# Fitting a helical minibinder to a Clostridium ABC system protein

A protein surface that mixes hydrocarbon with charged and polar groups poses a chemical problem. Covering the hydrocarbon releases water, but any polar group covered along with it needs a new partner. The site considered here, on the middle component of a three-component ABC system from Clostridium, is such a mixture, presented mostly on helices.

Target sequence: MINYIYNNEAMGVVAIYSVIKELEEIEYCKAMLILPLMLNDKLIKFLGRANTKVRGIEELIIKKGQTLTNFNEFYLEMLPISINSLIILNEMKVIEIENGIIRIIKKEIKFDLDVSKRTNSMLKSVKGICEILKMQSESLYLQLRVIL

Starting binder, 67 residues with three helices: MSRPFESREEFDADVRSAREKALEHLAELDIFSPEQIREILDRLEEFMEASYENGLSPEDFIRYILR

Computed backbone of the complex, before any changes:
């Protein structure tokens, strides 16, 4: 019961950390895309396959655009969790948030992450997510149809 | 920070700082009502309080939740 209540924030911290650790630096607005992408089960299953090569958001839309239907609604739903996860990471001194830029501080944190198959699937998708996030923020938001 | 806070006062200051940072970001987005913002910030504080009450660093509390 208690674990279920806080599971979203804990999972958010792990997911966001895994991507920021790989990128080392990311714009704050891009970091808010991490969680809605990584909580999409069909998307992360596709990106986690050993033979999958996605070079950016345009290729992802062509190959798996149906997994991104209603992305803006899901993005808005995940925003509170994303923001709280980022704040938690900042309070842990794992990241630094300054002038809209997030930088990694500690790369040595290990969560005991093989407790569930879902967590493992998310972590296998990290490199694919990072490739998608390399596009400029404005272009990403346009392609994903995110409206604030 | 893999260790608990040294005192309740240190923890309370950290919660206030975290709440202020989250408030700034949520207000800047301008898509949440004041009541929604309050609810989200209370959830953040509850997470941090639960970590402290269990005697766990936030890192260890996250591991505990995910097991």
């Amino acid at each position: 019961m208690i674990n279920y209540i806080y599971n979203n924030e804990a999972m958010g911290v792990v997911a966001i950390y895994s991507v920021i650790k790989e990128l080392e630096e990311i714009e704050y607005c891009k970091a808010m895309l991490i969680l809605p992408l990584m909580l999409n089960d069909k998307l992360i299953k596709f990106l986690g396959r050993a033979n999958t090569k996605v070079r950016g958001i345009e290729e992802l839309i062509i190959k798996k655009g149906q997994t991104l239907t209603n992305f803006n609604e899901f993005y808005l739903e995940m925003l509170p969790i994303s923001i709280n996860s980022l704040i938690i990471l900042n309070e842990m001194k794992v990241i630094e948030i300054e002038n809209g830029i997030i930088r990694i501080i500690k790369k040595e944190i290990k969560f005991d992450l093989d407790v569930s198959k879902r967590t493992n699937s998310m972590l296998k998708s990290v490199k694919g997510i990072c490739e998608i996030l390399k596009m400029q923020s404005e272009s990403l938001y346009l392609q994903l149809r995110v409206i604030l | 920070m893999s260790r608990p806070f040294e005192s309740r006062e240190e923890f309370d200051a950290d919660v206030r700082s975290a709440r202020e940072k989250a408030l700034e970001h949520l207000a800047e987005l301008d898509i949440f009502s004041p009541e929604q913002i309050r609810e989200i910030l209370d959830r953040l504080e509850e997470f941090m309080e639960a970590s402290y009450e269990n005697g766990l660093s936030p890192e260890d509390f996250i591991r505990y939740i995910l097991r």

All structures here are predictions, and every effect on binding is computed from them rather than measured. Each trial makes several substitutions together in the current lead, the best design so far, which at first is the starting binder.

## The helical faces and the connecting loop

Trial 1 changes binder leucine 29 to arginine, isoleucine 31 to valine and glutamate 46 to isoleucine. The calculation strongly disfavors the result. Leu29, on helix 1, rests against target Leu79, while loop residue Ile31 and helix 2 residue Glu46 only graze the target. Putting a charge beside that leucine may be costly, but the variant has no reliable pose in which to check.

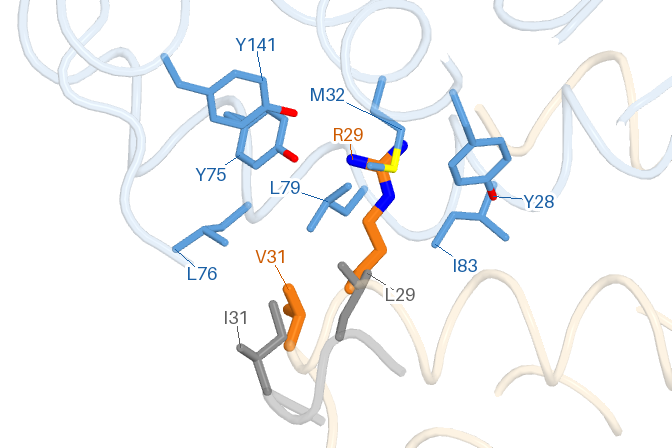
Leucine 29 to arginine and isoleucine 31 to valine are overlaid on the earlier pose, with old side chains gray, new ones orange, and target residues including Leu76 and Leu79 blue. These views use one predicted model apiece and draw its polar contacts as dashes; the text counts only contacts that most of the models share.

Trial 2 changes proline 58 to lysine, isoleucine 62 to glutamine and arginine 67 to glutamine. By the model, binding becomes far less likely. On helix 3, Pro58 meets target Met92, and Ile62 meets target Ala10, Val13 and Phe111; the terminal Arg67 is peripheral. The variant cannot be placed with confidence, plausibly because polar groups now face a nonpolar patch.

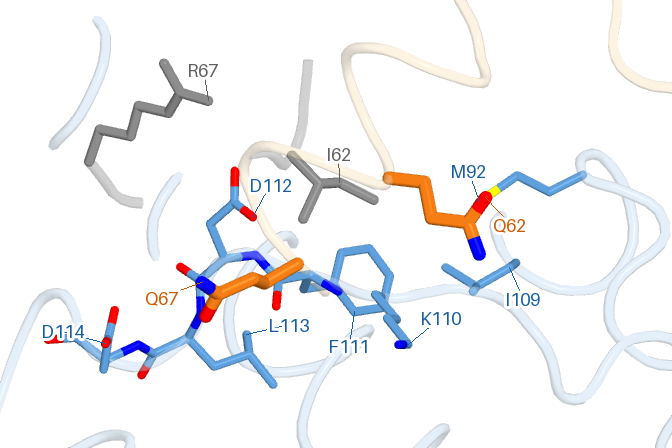
Isoleucine 62 to glutamine and arginine 67 to glutamine are overlaid on the earlier pose near target Met92, Phe111 and Asp112.

Trial 3 combines phenylalanine 47 to valine, isoleucine 65 to alanine and arginine 67 to glutamine, and is strongly disfavored by the calculation. From helix 2, Phe47 spans target Tyr6, Glu9 and Ile88, whereas valine reaches only Ile88. On helix 3, Ala65 keeps target Ala10 but also lets go of Tyr6. The smaller side chains probably leave this region underfilled.

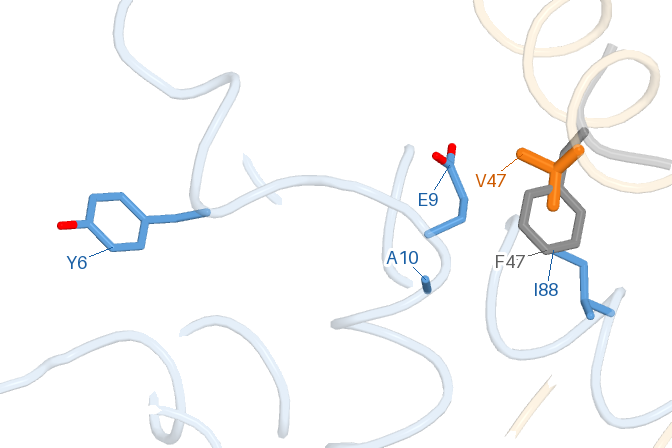
Phenylalanine 47 to valine is shown with target Tyr6, Glu9, Ala10 and Ile88.

Trial 4 changes aspartate 14 to arginine, histidine 25 to leucine and isoleucine 65 to aspartate. The model finds binding about as likely as before, so the current lead stays. On helix 1, Arg14 replaces a like-charge approach to target Glu91 with a salt bridge, but binder Lys21 loses its own bridge there. Leu25 extends from target Tyr28 to Ile87 and Ile97, while Asp65 gives up target Tyr6. Gains and losses may cancel.

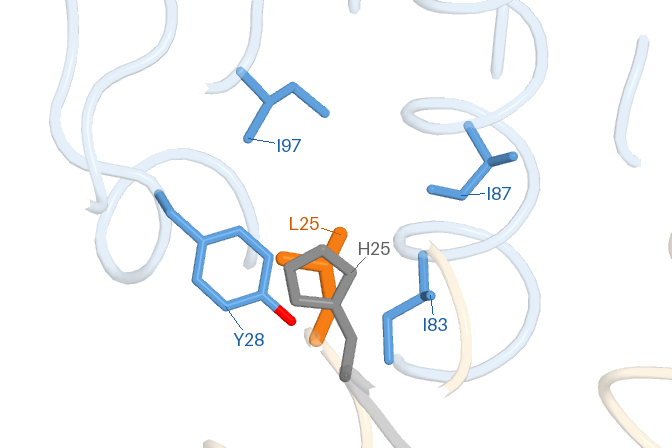
Histidine 25 to leucine is shown with target Tyr28, Ile83, Ile87 and Ile97.

Trial 5 makes alanine 18 to arginine, isoleucine 40 to methionine and glutamate 59 to aspartate substitutions, which the calculation heavily disfavors. Arg18 pairs with target Glu91, and again binder Lys21 loses that pairing. On helix 2, Met40 gains target Ile83 but drops the backbone hydrogen bond to Asn84. The shorter Asp59 leaves target Ile109 and Phe111 for Met92. A new salt bridge may merely replace an old one.

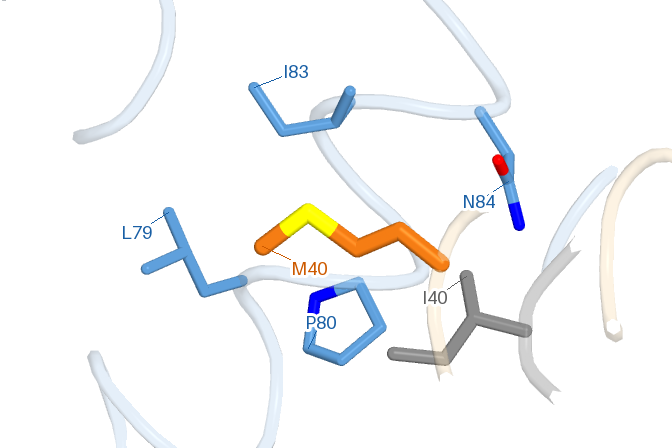
Isoleucine 40 to methionine is shown with target Pro80, Ile83 and Asn84.

## Around target Tyr6

Trial 6 changes alanine 22 to leucine, glutamate 46 to valine and phenylalanine 47 to tyrosine. This design is far less likely to bind, by the model. Ala22 and Glu46 make only glancing contact, while Phe47 lies against target Tyr6, Glu9 and Ile88. The added hydroxyl or the larger leucine might not fit, but no dependable pose emerges to distinguish these explanations.

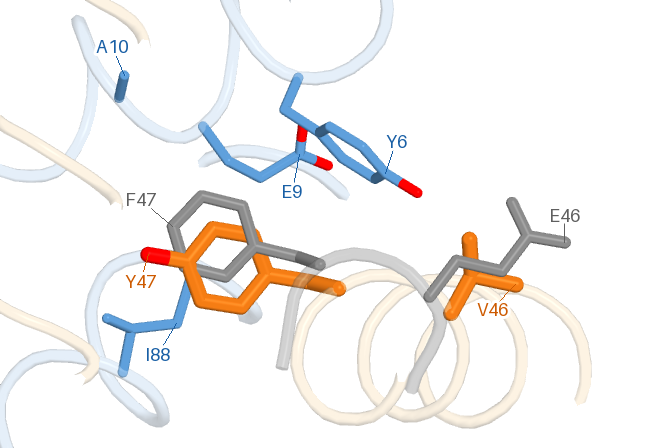
Phenylalanine 47 to tyrosine and glutamate 46 to valine are shown with target Tyr6, Glu9 and Ile88.

Trial 7 pairs glutamate 46 to leucine with phenylalanine 47 to leucine. The calculation strongly disfavors the pair and leaves its placement uncertain. Leucine is hydrophobic but lacks the broad, flat ring that reaches between target Tyr6 and Ile88. Shape may therefore matter at position 47, although the loss of binder Glu46 could contribute.

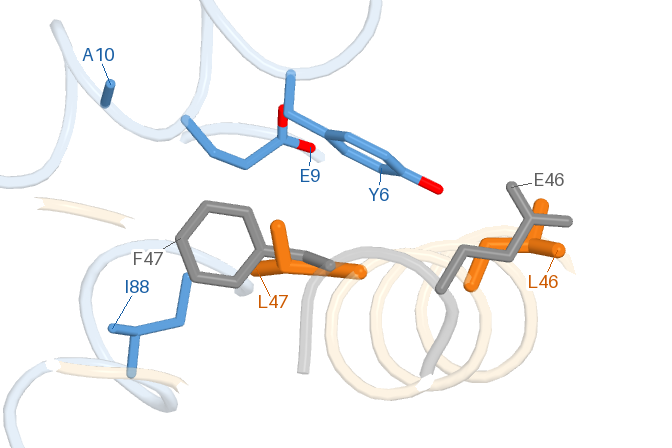
Phenylalanine 47 to leucine and glutamate 46 to leucine are shown with target Tyr6, Glu9 and Ile88.

Trial 8 changes lysine 21 to tyrosine, isoleucine 31 to threonine and isoleucine 65 to methionine. Binding is less likely, by the model. Tyr21 trades the salt bridge with target Glu91 for packing against Ile87, Asn90 and Ile97, plus a hydrogen bond to the Ile97 backbone. Thr31 remains marginal, and Met65 keeps target Tyr6 but loses Ala10. The new contacts apparently do not repay the losses.

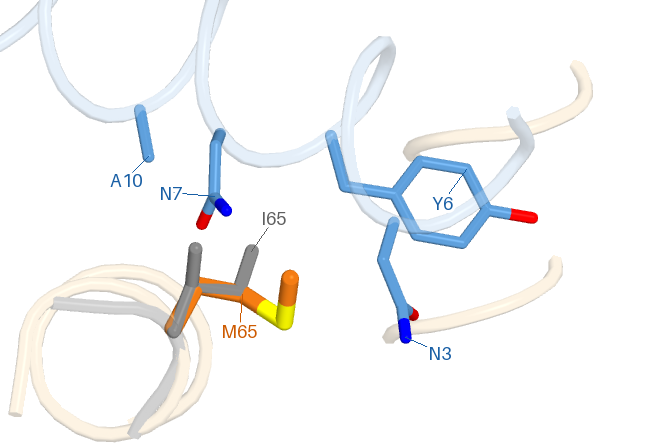
Isoleucine 65 to methionine is shown with target Asn3, Tyr6, Asn7 and Ala10.

## Helices 1 and 3 of the binder

Trial 9 changes leucine 26 to histidine, asparagine 54 to serine and proline 58 to phenylalanine. The calculation favors this design, which becomes the current lead. Where proline meets only target Met92, Phe58 also reaches Val13, Ile88, Leu89, Val94 and Phe111. His26 loosens its contact with target Ile83, and position 54 has no lasting contact before or after. Filling the hydrophobic pocket is a plausible cause, though it is not tested alone.

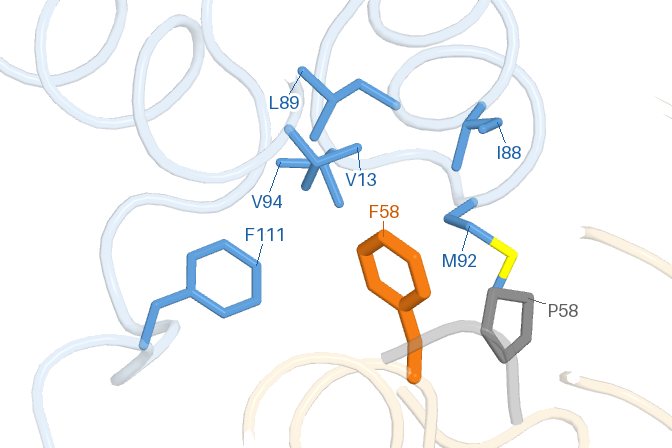
Proline 58 to phenylalanine is shown with target Val13, Ile88, Leu89, Met92, Val94 and Phe111.

Trial 10 combines leucine 29 to phenylalanine, glutamate 59 to isoleucine and phenylalanine 61 to tryptophan. The model makes this variant much less likely to bind. Phe29 spreads beyond target Leu79 to Tyr28, Met32, Ile83 and Leu148, and Trp61 finds target Tyr6. However, Ile59 loses glutamate's hydrogen bond to the target Lys110 backbone, and binder Phe58 and Ile62 lose target Val94 and Val13, respectively. Helix 3 may sit less well despite the added hydrocarbon.

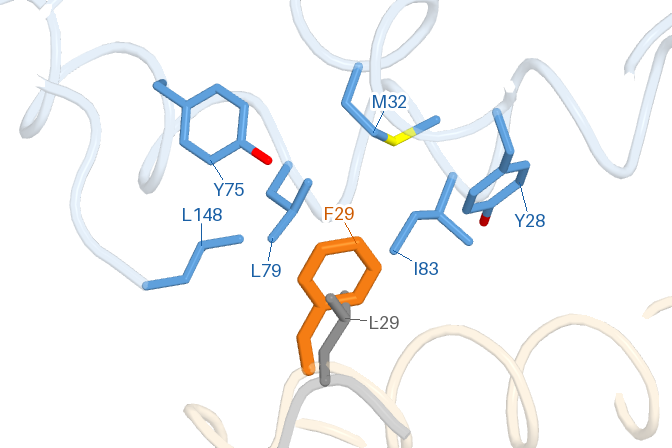
Leucine 29 to phenylalanine is shown with target Tyr28, Met32, Leu79, Ile83 and Leu148.

Trial 11, leucine 29 to tyrosine with leucine 66 to phenylalanine, is strongly disfavored by the calculation. Both rings keep the old contacts, with Tyr29 adding target Ile83 and Leu148 and Phe66 adding target Leu113. Elsewhere, contacts such as binder Ile62 with target Val13 disappear, but these shifts do not clearly explain so large a drop.

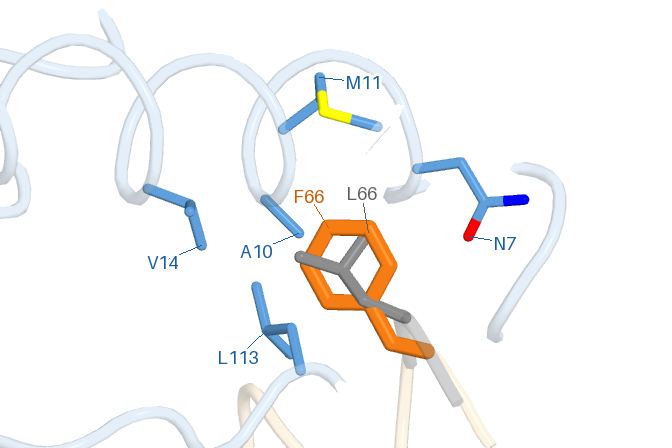
Leucine 66 to phenylalanine is shown with target Ala10, Met11, Val14 and Leu113.

## Along the target helix from Pro80 to Met92

Trial 12 changes histidine 26 to tyrosine and isoleucine 40 to asparagine. By the model, binding is more likely, and both substitutions are carried forward. His26 only brushes target Ile83, whereas Tyr26 lies against Pro80 and Ile83 and hydrogen bonds to the Pro80 backbone and to Asn84. Asn40 preserves isoleucine's contacts with target Pro80 and Asn84. Tyrosine seems suited to this mixed patch, offering a ring to the hydrocarbon and a hydroxyl to the polar groups.

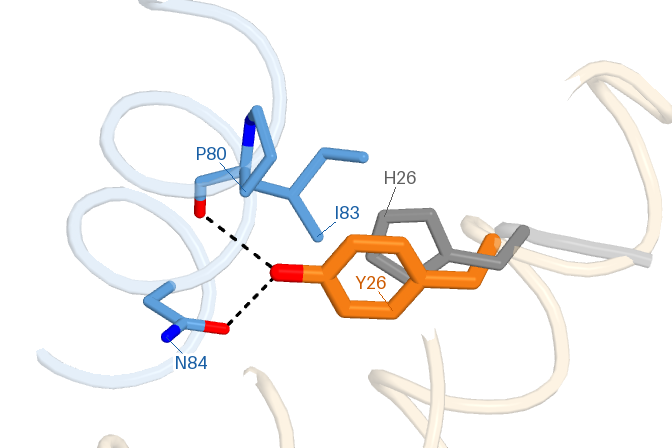
Histidine 26 to tyrosine is shown with target Pro80, Ile83 and Asn84.

Trial 13 changes tyrosine 26 to leucine, asparagine 40 to methionine and phenylalanine 58 to valine. The calculation disfavors this set by a wide margin. Leu26 retains only target Ile83 and cannot make tyrosine's hydrogen bonds. Val58 retains only target Met92, while Met40 keeps the existing contacts. Binder Glu59 also loses target Lys110, so several losses could share responsibility.

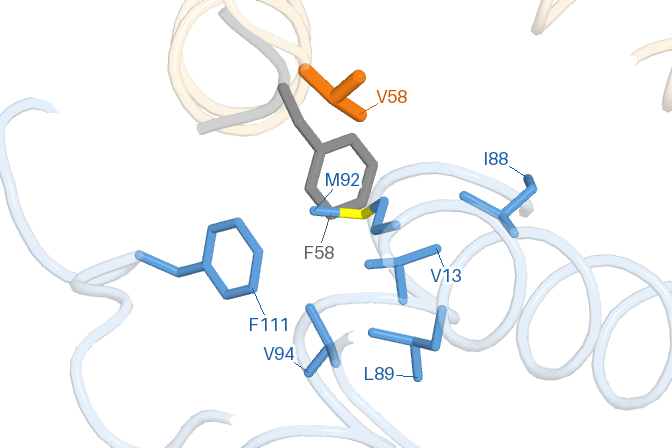
Phenylalanine 58 to valine is shown with target Val13, Ile88, Met92 and Phe111.

Trial 14 pairs alanine 18 to methionine with alanine 22 to lysine, making binding far less likely in the model. Both longer side chains reach target Ile87. Farther along helix 1, however, Tyr26 loses its packing against target Pro80, and Leu29 leaves target Leu79. Added bulk may disturb how the whole helix lies.

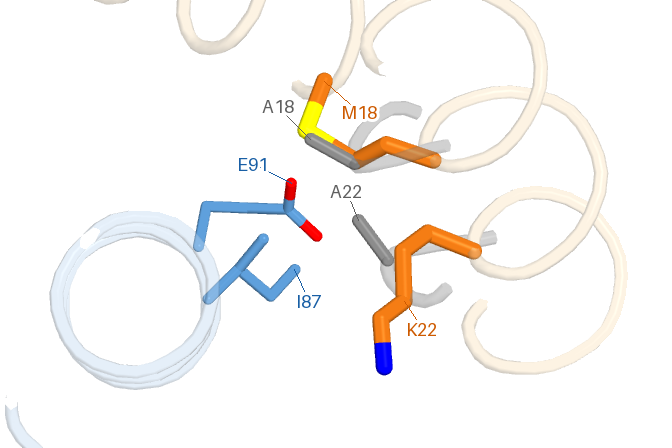
Alanine 18 to methionine and alanine 22 to lysine are shown with target Ile87 and Glu91.

Trial 15 changes alanine 18 to asparagine and glutamate 46 to leucine. The calculation disfavors it. Asn18 still touches target Glu91, and Leu46 keeps target Tyr6 while adding a backbone hydrogen bond to it. Binder Phe58 loses target Leu89, but the contacts offer no clear explanation.

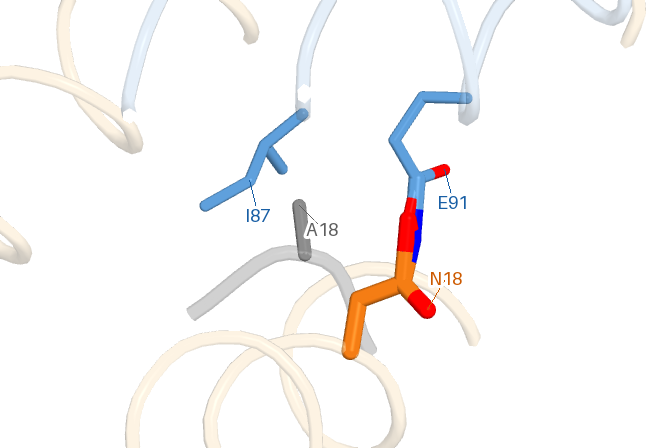
Alanine 18 to asparagine is shown with target Ile87 and Glu91.

Trial 16 combines histidine 25 to phenylalanine, leucine 29 to phenylalanine and phenylalanine 58 to alanine. The design is more likely to bind, by the model, and becomes the current lead. Phe25 gives up a hydrogen bond to target Tyr28 but covers Tyr28, Ile83, Ile87 and Ile97, and binder Glu28 now supplies a hydrogen bond to that tyrosine. One turn away, Phe29 covers target Tyr28, Leu79, Ile83 and Leu148.

Ala58 keeps only target Met92, while binder Met1 arrives at target Ile88 and Glu91. The neighboring rings may outweigh the lost pocket contacts. Phe29 also appears in the disfavored trial 10, a reminder that each outcome belongs to the whole combination.

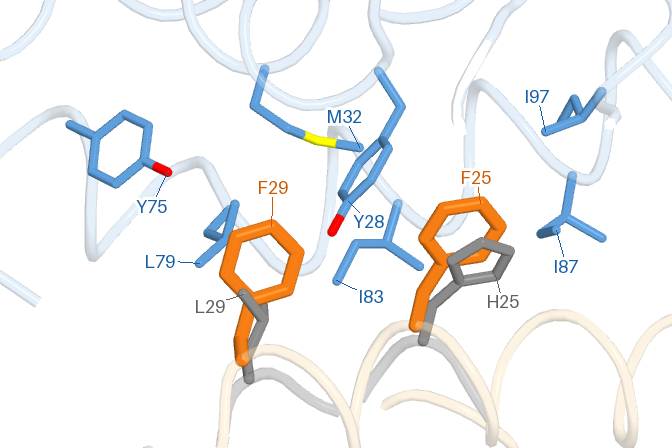
Leucine 29 to phenylalanine and histidine 25 to phenylalanine are shown with target Tyr28, Leu79, Ile83, Ile87 and Ile97.

## Binder helix 2 and its neighbors

Trial 17 changes tyrosine 26 to glutamate, isoleucine 31 to methionine and leucine 44 to serine. It is strongly disfavored by the calculation. Glu26 keeps target Ile83 but loses the hydrogen bonds to Pro80 and Asn84. Ser44 still meets target Asn84 and Ile87 but no longer Ile88. Met31 gains target Leu79 as binder Phe29 loses it. Glutamate and serine probably cover this largely nonpolar helix poorly.

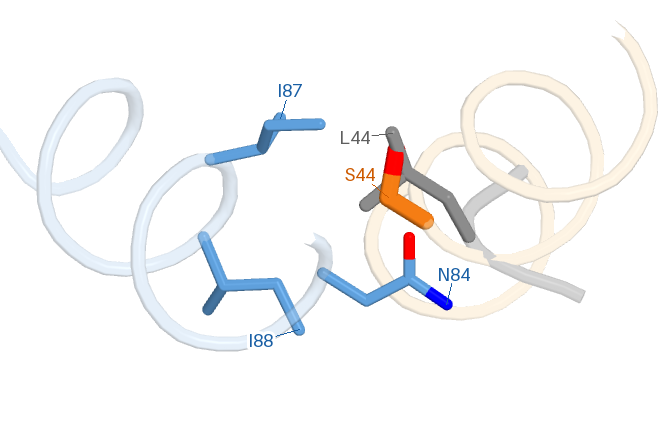
Leucine 44 to serine is shown with target Asn84, Ile87 and Ile88.

Trial 18 changes arginine 43 to histidine, leucine 44 to histidine and isoleucine 65 to tyrosine. The model finds binding much less likely. His43 replaces the salt bridge to target Glu9 with a hydrogen bond. His44 keeps leucine's neighbors but sets a polar ring against target Ile87 and Ile88. Tyr65 loses target Ala10, and binder Tyr26 loses its hydrogen bond to target Pro80. Weaker charge pairing and poorer hydrophobic matching could both contribute.

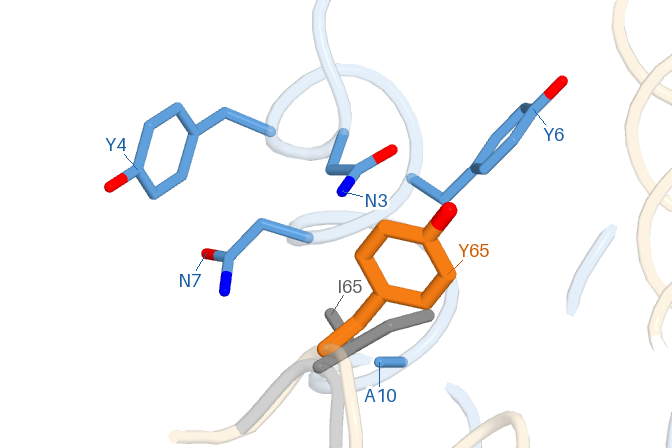
Isoleucine 65 to tyrosine is shown with target Asn3, Tyr6, Asn7 and Ala10.

## The interface as a whole

The best design comes from trial 16 and is far more likely to bind than the start, by the model. It differs from the start at Phe25, Tyr26, Phe29, Asn40, Ser54 and Ala58, and its interface is predicted with confidence.

Final sequence: MSRPFESREEFDADVRSAREKALEFYAEFDIFSPEQIRENLDRLEEFMEASYESGLSAEDFIRYILR

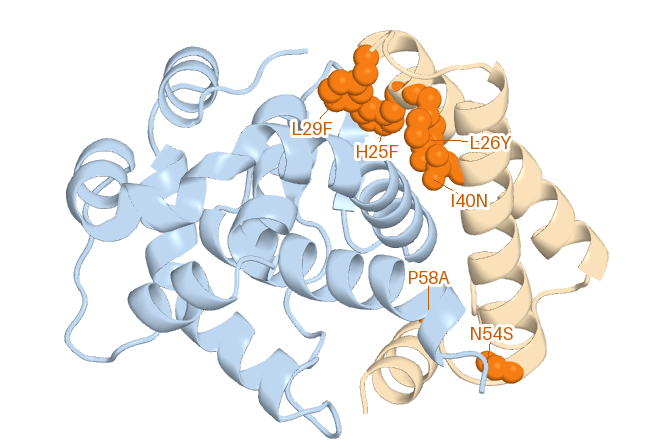
The final complex shows the target in pale blue and the binder in pale orange, with side chains that differ from the start as orange spheres.

The predictions favor an aromatic face on binder helix 1. Phe25 and Phe29 cover the patch around target Tyr28 and Ile83, while Tyr26 combines packing with hydrogen bonds to target Pro80 and Asn84. On helix 2, they favor keeping positive Arg43 opposite target Glu9, aliphatic Leu44 against target Ile87 and Ile88, and the Phe47 ring between target Tyr6 and Ile88.

On helix 3, the favored designs keep aliphatic Ile62, Ile65 and Leu66 around target Ala10, and Glu59 beside the target loop at Ile109. Position 58 accepts either phenylalanine or alanine in suitable company, and position 65 tolerates aspartate in one combination.

The calculation disfavors combinations that enlarge binder Ala18 or Ala22, replace Phe47 or Tyr26, or put polar groups at positions 29, 44 or 62. Because no substitution is tested alone, these preferences are inferences. They suggest that added bulk is worthwhile only where the side chain matches its patch and leaves the neighboring helices well seated.